Designing a minibinder against a tail assembly chaperone

The target is a tail assembly chaperone.

Target sequence: MDAGDATGGSRVLAGLIDKFGGAILADLLQYYRVDLRDLFSEEDPISPRFVLALVLCLPKDGAFYAERRGGQQYRGWDEDRYGLADIYDAIQAGNHILMLANRDPNKPKPQAPKPYPRPEDTEKKTAAPKPGSFAAMVVAAKKATRERKERESA

Starting binder sequence: SDDDDEDVEELKKIAKKIKDPDKAFDFALEIFIDNIDSEEAAELALFGLKEFADSEDKELLQDIVDLLELIFEFLTDDPEVKKVIKAVKKRLK

Co-folded model of the target and the binder:
């Protein structure tokens, strides 16, 4: 017997599971102790809308958010951690200014500090998008626009 | 900058050609799935879904709400998305 809640949500969940199923499974087990496989339980299935409600509440530093952003290097990177990285950079910039102000003018200037490492720093170079994907459509549209402008200017 | 604005307009023309509600939904779902953190991508997905927000098909409307909530949570702060979610939820009553 259905849960009696809304139909729908199954198309969205199916798409999410197809791409992110492992991360969703891990996060639901970790944060809610819910087994995603219970969607298919014969005895007491959980509803797709219940699963979607849980997904919407998942922590931003979890596995699902990380995979959506492009990989597991994003685990642990919520807004607070970006703020701390920014504070680290500001402190290091202040330290550098103090070093410059007190340096021996007969010695080389101290090297500027490196920014705190962020997950974007290990991001792989973008491969060409698959044909028919949204990214491929964006690339194709930009190319067509550029070629039209060249033709009109010539 | 200027080139990006022209590309968004071109992509809106492509999205506008999608008249099948199931294909419009799949287009918007693919935007979300492809890990694109782009205000422009969220705007395009909303643009494609808005034409079907007055549908009489309540299952489609519920799917649209579910996807727009994900888009609002993950891709954009745009209050227009929240307005559309609210309007469709009223129709689902």
């Amino acid at each position: 017997m259905d849960a009696g809640d809304a139909t729908g949500g199954s198309r969205v969940l199916a798409g999410l599971i197809d791409k992110f199923g492992g991360a969703i499974l891990a996060d639901l087990l970790q944060y809610y102790r819910v087994d995603l496989r219970d969607l298919f339980s014969e005895e007491d299935p959980i509803s797709p809308r219940f699963v979607l409600a849980l997904v919407l509440c998942l922590p931003k530093d979890g596995a699902f958010y990380a995979e959506r952003r492009g990989g597991q290097q994003y685990r642990g990177w919520d807004e607070d951690r970006y703020g701390l990285a920014d504070i680290y950079d500001a402190i290091q910039a202040g330290n550098h200014i103090l070093m410059l102000a007190n340096r021996d003018p007969n010695k080389p200037k101290p090297q500027a500090p490196k920014p705190y490492p962020r997950p974007e720093d290990t991001e792989k170079k973008t491969a060409a998008p698959k044909p028919g994907s949204f990214a491929a459509m964006v690339v194709a549209a930009k190319k067509a626009t550029r070629e039209r402008k060249e033709r009109e200017s010539a | 900058s200027d080139d990006d604005d022209e590309d968004v307009e071109e992509l809106k023309k492509i999205a506008k050609k999608i008249k099948d509600p199931d294909k419009a939904f799949d287009f918007a779902l693919e935007i979300f799935i492809d890990n694109i953190d782009s205000e422009e991508a969220a705007e395009l997905a909303l643009f494609g879904l808005k034409e079907f927000a007055d549908s009489e098909d309540k299952e489609l409307l519920q799917d649209i709400v579910d996807l727009l909530e994900l888009i609002f949570e993950f891709l954009t702060d745009d209050p227009e998305v929240k307005k559309v979610i609210k309007a469709v939820k009223k129709r689902l009553k």

All structures and binding effects described here are predicted by computation, not measured.

Problem: What does p.Phe32Tyr, in binder helix 2, do to the starting design?

Solution: Computed binding goes down sharply. Phe32 rests against target Leu16 and Arg68, and its backbone hydrogen-bonds to that arginine. With tyrosine, no reliable complex is predicted, suggesting that the added hydroxyl fits this partly nonpolar site poorly. The starting sequence remains the working design.

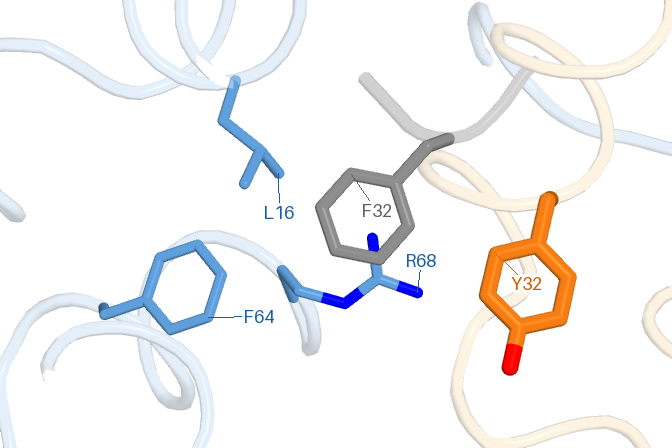
The edit p.Phe32Tyr is shown with target Leu16, Phe64 and Arg68, with the old side chain gray, the new one orange and target residues blue. Here and below, any dashes link polar atoms that lie close in one sampled model; a bond that most other predictions lack is treated as absent in the text.

Problem: How does a variant with p.Ile36Met, in a binder loop, and p.Leu70Phe, in helix 4, fare?

Solution: Computed binding goes up, and both edits enter the working design. Leu70 touches only target Leu56, whereas Phe70 also reaches Val12, Leu16, Leu52 and Val55. Binder position 36 trades target Phe134 for Arg68. The larger ring plausibly fills a hydrophobic patch better, though either edit could contribute.

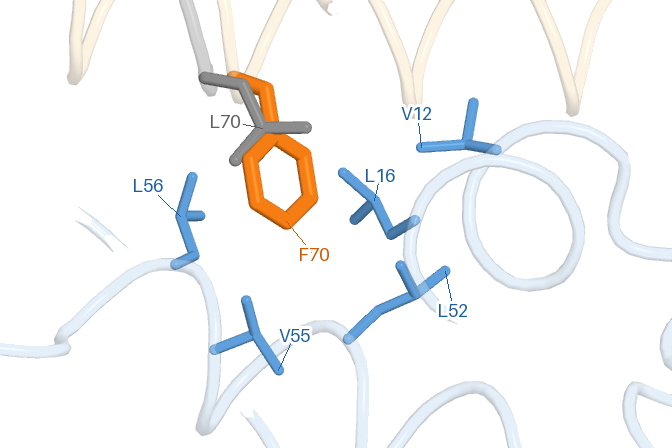
The edit p.Leu70Phe is shown with target Val12, Leu16, Leu52, Val55 and Leu56.

Problem: What follows from p.Phe32Gln in helix 2 together with p.Phe70Met in helix 4?

Solution: Computed binding goes far down, so neither edit is kept. The variant removes one ring from target Arg68 and another from the hydrophobic patch, and it has no dependable bound arrangement. Lost aromatic packing is a likely cause.

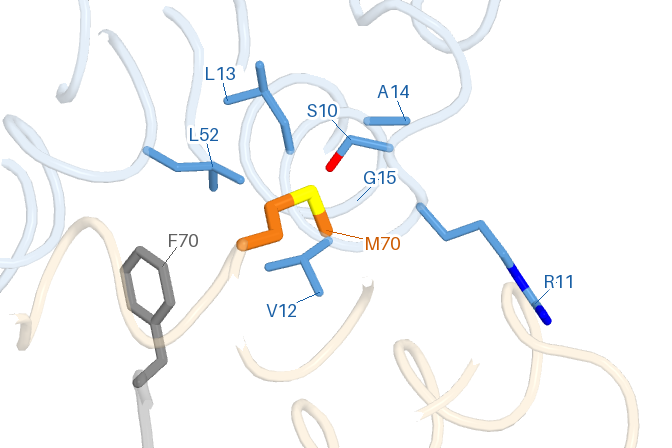
The edit p.Phe70Met is overlaid on the earlier design's pose, near target Arg11, Val12 and Leu52.

Problem: Which way does computed binding move with p.Ala41Leu in helix 3 and p.Phe74Asn in helix 4?

Solution: It goes down steeply, and the working design stands. Ala41 grazes target Phe134, while Leu41 finds no lasting contact. Asn74 exchanges packing against target Phe64 and Tyr65 for hydrogen bonds to Tyr65 and Arg68, and binder Phe70 loses target Val12. The new bonds may not repay the lost packing, or leucine may be too bulky.

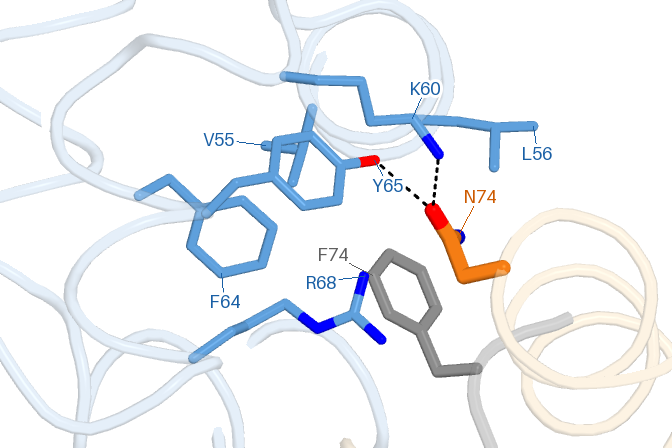
The edit p.Phe74Asn is shown with target Phe64, Tyr65 and Arg68.

Problem: What is the effect of p.Leu11Ile in helix 1 with p.Leu67Tyr in helix 4?

Solution: The pair sends computed binding far down and is dropped. Binder Leu11 lies against target Phe134, Met137, Val138 and Ala141, and binder Leu67 brushes target Val12. The variant cannot be placed with confidence, so altered branching at 11 and crowding at 67 are only possible explanations.

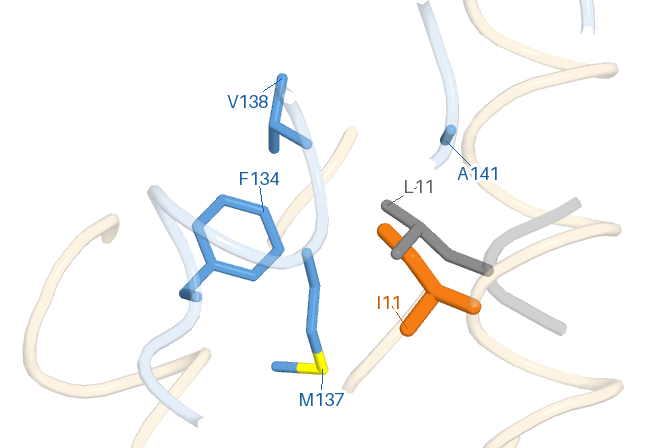
The edit p.Leu11Ile is overlaid on the earlier design's pose, beside target Phe134, Met137, Val138 and Ala141.

Problem: How do p.Phe25Tyr in helix 2 and p.Glu69Phe in helix 4 affect the working design?

Solution: Computed binding goes down, and neither is adopted. Tyr25 meets target Arg11 as Phe25 does, while Phe69 loses glutamate's faint contact with target Leu56. Binder Asp66 shifts from target Val12 and Leu52 toward Gly8 and Gly9, and binder Phe70 loses target Leu16, suggesting that helix 4 sits less snugly.

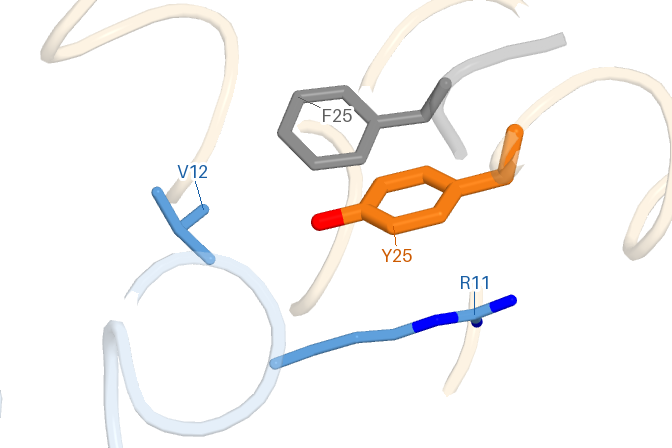
The edit p.Phe25Tyr is shown with target Arg11 and Val12.

Problem: What happens when the loop edit p.Met36Gln accompanies p.Asp66Trp in helix 4?

Solution: Computed binding goes down heavily, leaving the working design unchanged. Met36 leans on target Arg68, while Asp66 touches target Val12 and Leu52 and forms a salt bridge with Arg49. The variant yields no trustworthy complex, perhaps because bulky, neutral tryptophan cannot replace that charge pair, though glutamine may share the blame.

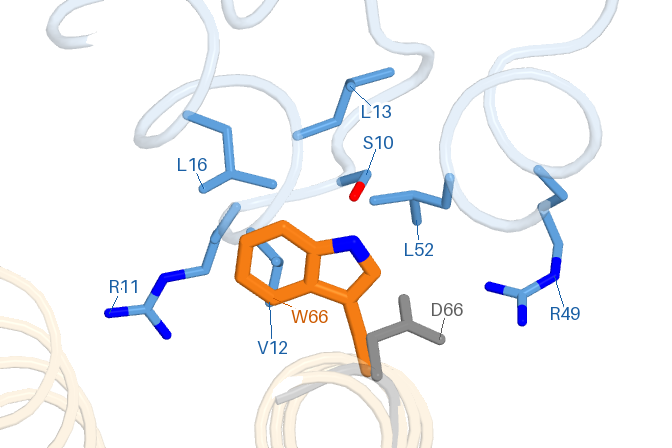
The edit p.Asp66Trp is overlaid on the earlier design's pose, near target Val12, Arg49 and Leu52.

Problem: How does a variant with p.Glu30Val in helix 2 and p.Phe70Ile in helix 4 compare?

Solution: Its computed binding goes far down, and it is set aside. Glu30 only skims target Ser133, and Val30 has no stable target partner. Ile70 keeps target Leu52 and Leu56 but loses Val12, Leu16 and Val55, probably because it is too short to span the patch.

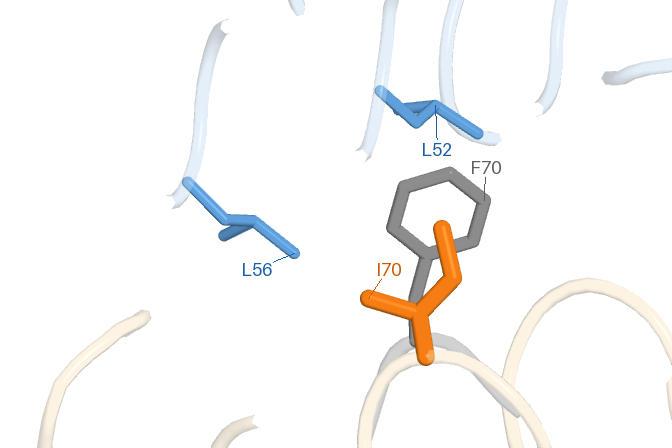
The edit p.Phe70Ile is shown with target Leu52 and Leu56, the old binder overlaid on the new pose.

Problem: What does p.Leu29Asn, in helix 2, do by itself?

Solution: Computed binding goes up, and Asn29 joins the working design. Leucine makes only glancing contact with target Arg11 and Val12, whereas asparagine hydrogen-bonds to the Arg11 backbone. Binder Leu67 also settles against target Val12, and binder Glu73 gains a salt bridge to target Arg68. A well-placed amide appears to be worth more here than a loosely packed hydrocarbon.

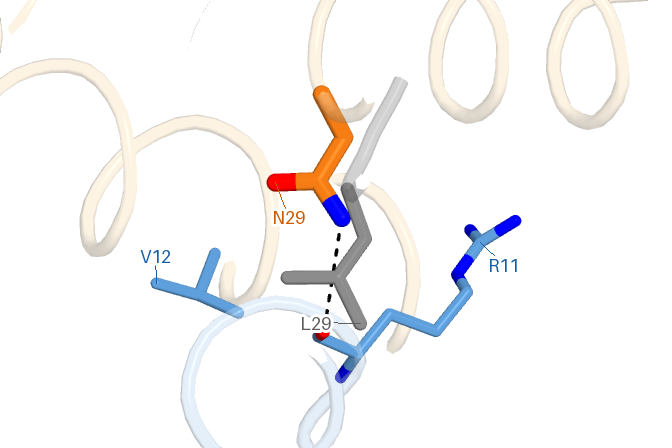
The edit p.Leu29Asn is shown with target Arg11 and Val12.

Problem: What comes of p.Leu49Ile, in binder helix 3?

Solution: Computed binding stays about level, and Leu49 is retained. Neither side chain steadily contacts the target, which may explain the tolerance. Binder Asp7 and Glu10 lose packing against target Ala135, Val138 and Lys142 at little apparent cost.

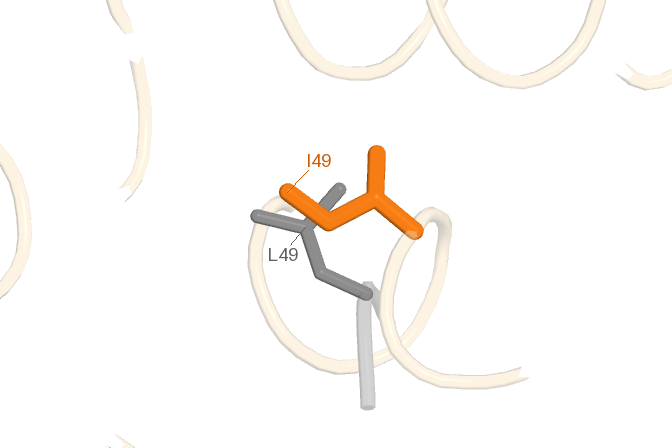
The edit p.Leu49Ile is shown with no target residue near enough to draw.

Problem: How do the neighbouring helix 4 edits p.Glu73Gln and p.Phe74Thr fare?

Solution: Together they move computed binding up, and both are carried forward. Gln73 replaces the salt bridge to target Arg68 with a hydrogen bond, and also packs against target Leu56 and bonds to its backbone. Binder Phe70 gains target Phe64. By now Phe74 only grazes target Arg68, as does Thr74, so its ring may have become dispensable. The contacts point toward Gln73, but its effect is not isolated.

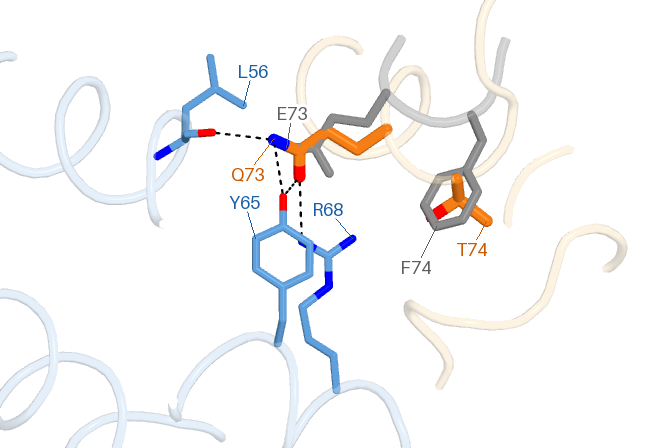
The edits p.Glu73Gln and p.Phe74Thr are shown with target Leu56, Tyr65 and Arg68.

Problem: What results from p.Phe25Tyr in helix 2 combined with p.Asp66Glu in helix 4?

Solution: Computed binding goes down by a wide margin, and both edits are discarded. Position 25 still rests on target Arg11. Glu66 keeps target Val12 but gives up Leu52 and the Arg49 salt bridge, bonding instead to Ser10 and the Arg11 backbone. Length may therefore matter as well as charge, although tyrosine could also be costly.

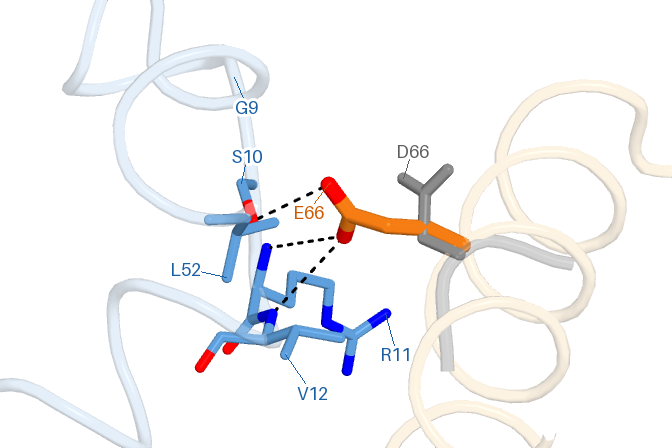
The edit p.Asp66Glu is shown with target Ser10, Arg11, Val12 and Leu52, the old binder overlaid on the new pose.

Problem: What is the effect of p.Asp63Ala alone, in helix 4?

Solution: Computed binding goes down sharply, so Asp63 stays. The aspartate holds target Arg11 through a salt bridge and a hydrogen bond to its backbone, while alanine hardly reaches it. Binder Met36 also loses target Leu16 and Phe20. The carboxylate seems to anchor the binder's position.

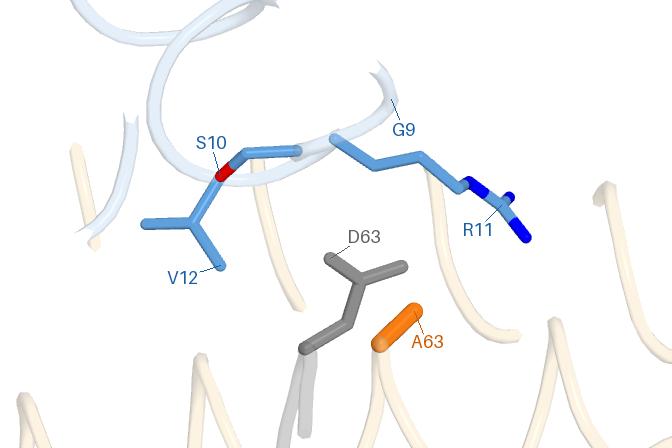
The edit p.Asp63Ala is shown with target Gly9, Ser10, Arg11 and Val12.

Problem: Where do the helix 2 edits p.Asp22Phe and p.Asp26Ser take computed binding?

Solution: They take it far down, and neither is retained. Both aspartates form salt bridges with target Arg11, and without them no convincing complex emerges. The arginine likely needs these acidic partners, though their separate contributions are unknown.

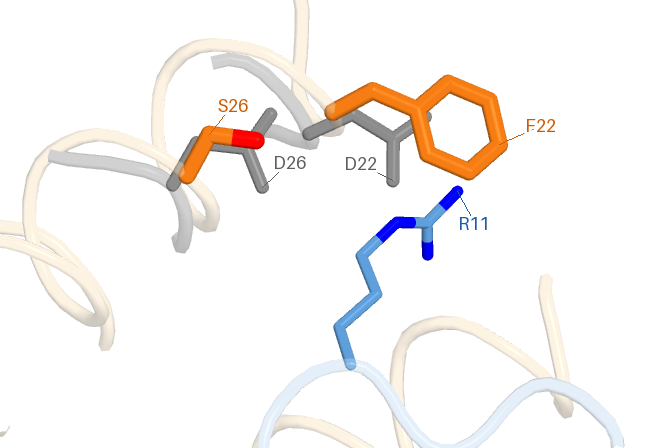
The edits p.Asp22Phe and p.Asp26Ser are shown with target Arg11.

Problem: How does a variant with p.Asp34Asn in helix 2 and p.Phe70Met in helix 4 perform?

Solution: Computed binding goes down, and the working design holds. Asn34 turns a salt bridge with target Lys19 into a hydrogen bond. Met70 keeps target Leu16 and Leu56 but loses Val12, Leu52, Val55 and Phe64, and binder Gln73 loses its bond to target Arg68. Gains elsewhere, including a salt bridge from binder Asp37 to that arginine, apparently do not compensate.

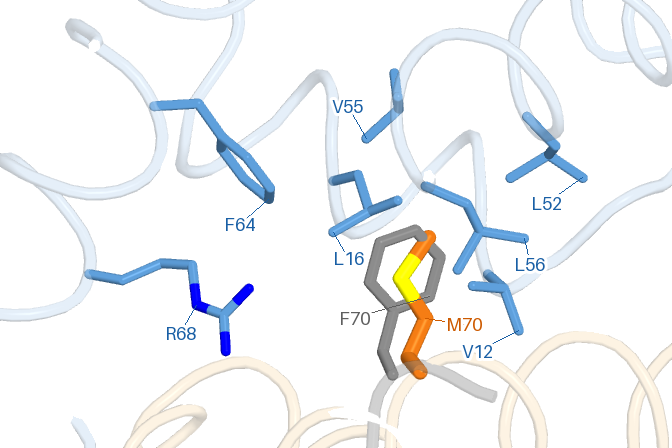
The edit p.Phe70Met is shown with target Val12, Leu16, Leu52, Val55, Leu56 and Phe64.

Problem: What do p.Ala41Asp in helix 3 and p.Asp66Asn in helix 4 do together?

Solution: Computed binding goes down steeply, and the edits are left out. Ala41 lightly touches target Phe134, and Asp66 pairs with target Arg49. The variant's placement is too uncertain to read contacts from, but adding charge near a nonpolar ring and removing it from a salt bridge could each hurt.

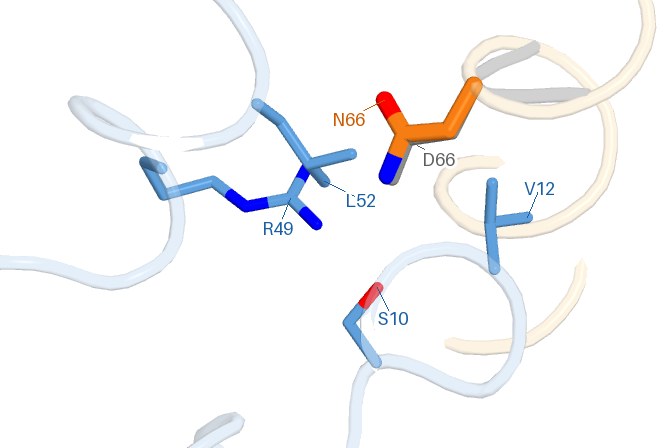
The edit p.Asp66Asn is overlaid on the earlier design's pose, near target Ser10, Val12, Arg49 and Leu52.

The best design overall carries p.Leu29Asn, p.Ile36Met, p.Leu70Phe, p.Glu73Gln and p.Phe74Thr. Its computed binding is far above that of the start, and its interface is predicted with confidence.

Final binder sequence: SDDDDEDVEELKKIAKKIKDPDKAFDFANEIFIDNMDSEEAAELALFGLKEFADSEDKELLQDIVDLLEFIFQTLTDDPEVKKVIKAVKKRLK

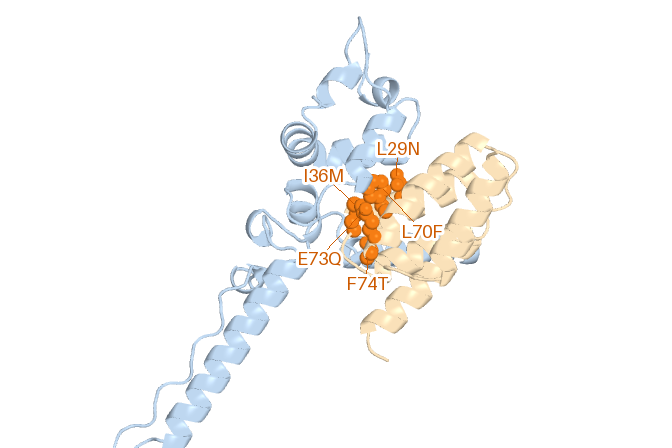
The whole final complex is shown with the target pale blue, the binder pale orange and side chains that differ from the start as orange spheres.

The predictions favor a binder that covers the target's hydrophobic patch and pairs with the basic residues around it. At binder position 70 they favor phenylalanine, spanning target Val12, Leu16, Leu52, Val55, Leu56 and Phe64. Binder Ile33 and Met36 add nonpolar contact around target Leu16, and binder Leu11 covers target Phe134 and Val138. Target Arg11 is best served by acids at binder positions 22, 26 and 63 and an amide at 29, with the clearest evidence for Asp63 and Asn29. The favored design also offers a short acid at 66 to target Arg49, an acid at 34 to target Lys19, and glutamine at 73 to target Leu56 and Arg68.

The predictions argue against removing the acids around target Arg11 or putting a more polar residue in place of binder Phe32. On the evidence of paired edits only, they also disfavor aliphatic side chains at binder position 70, replacements for Asp66, tyrosine at 25, and larger or charged residues at 41.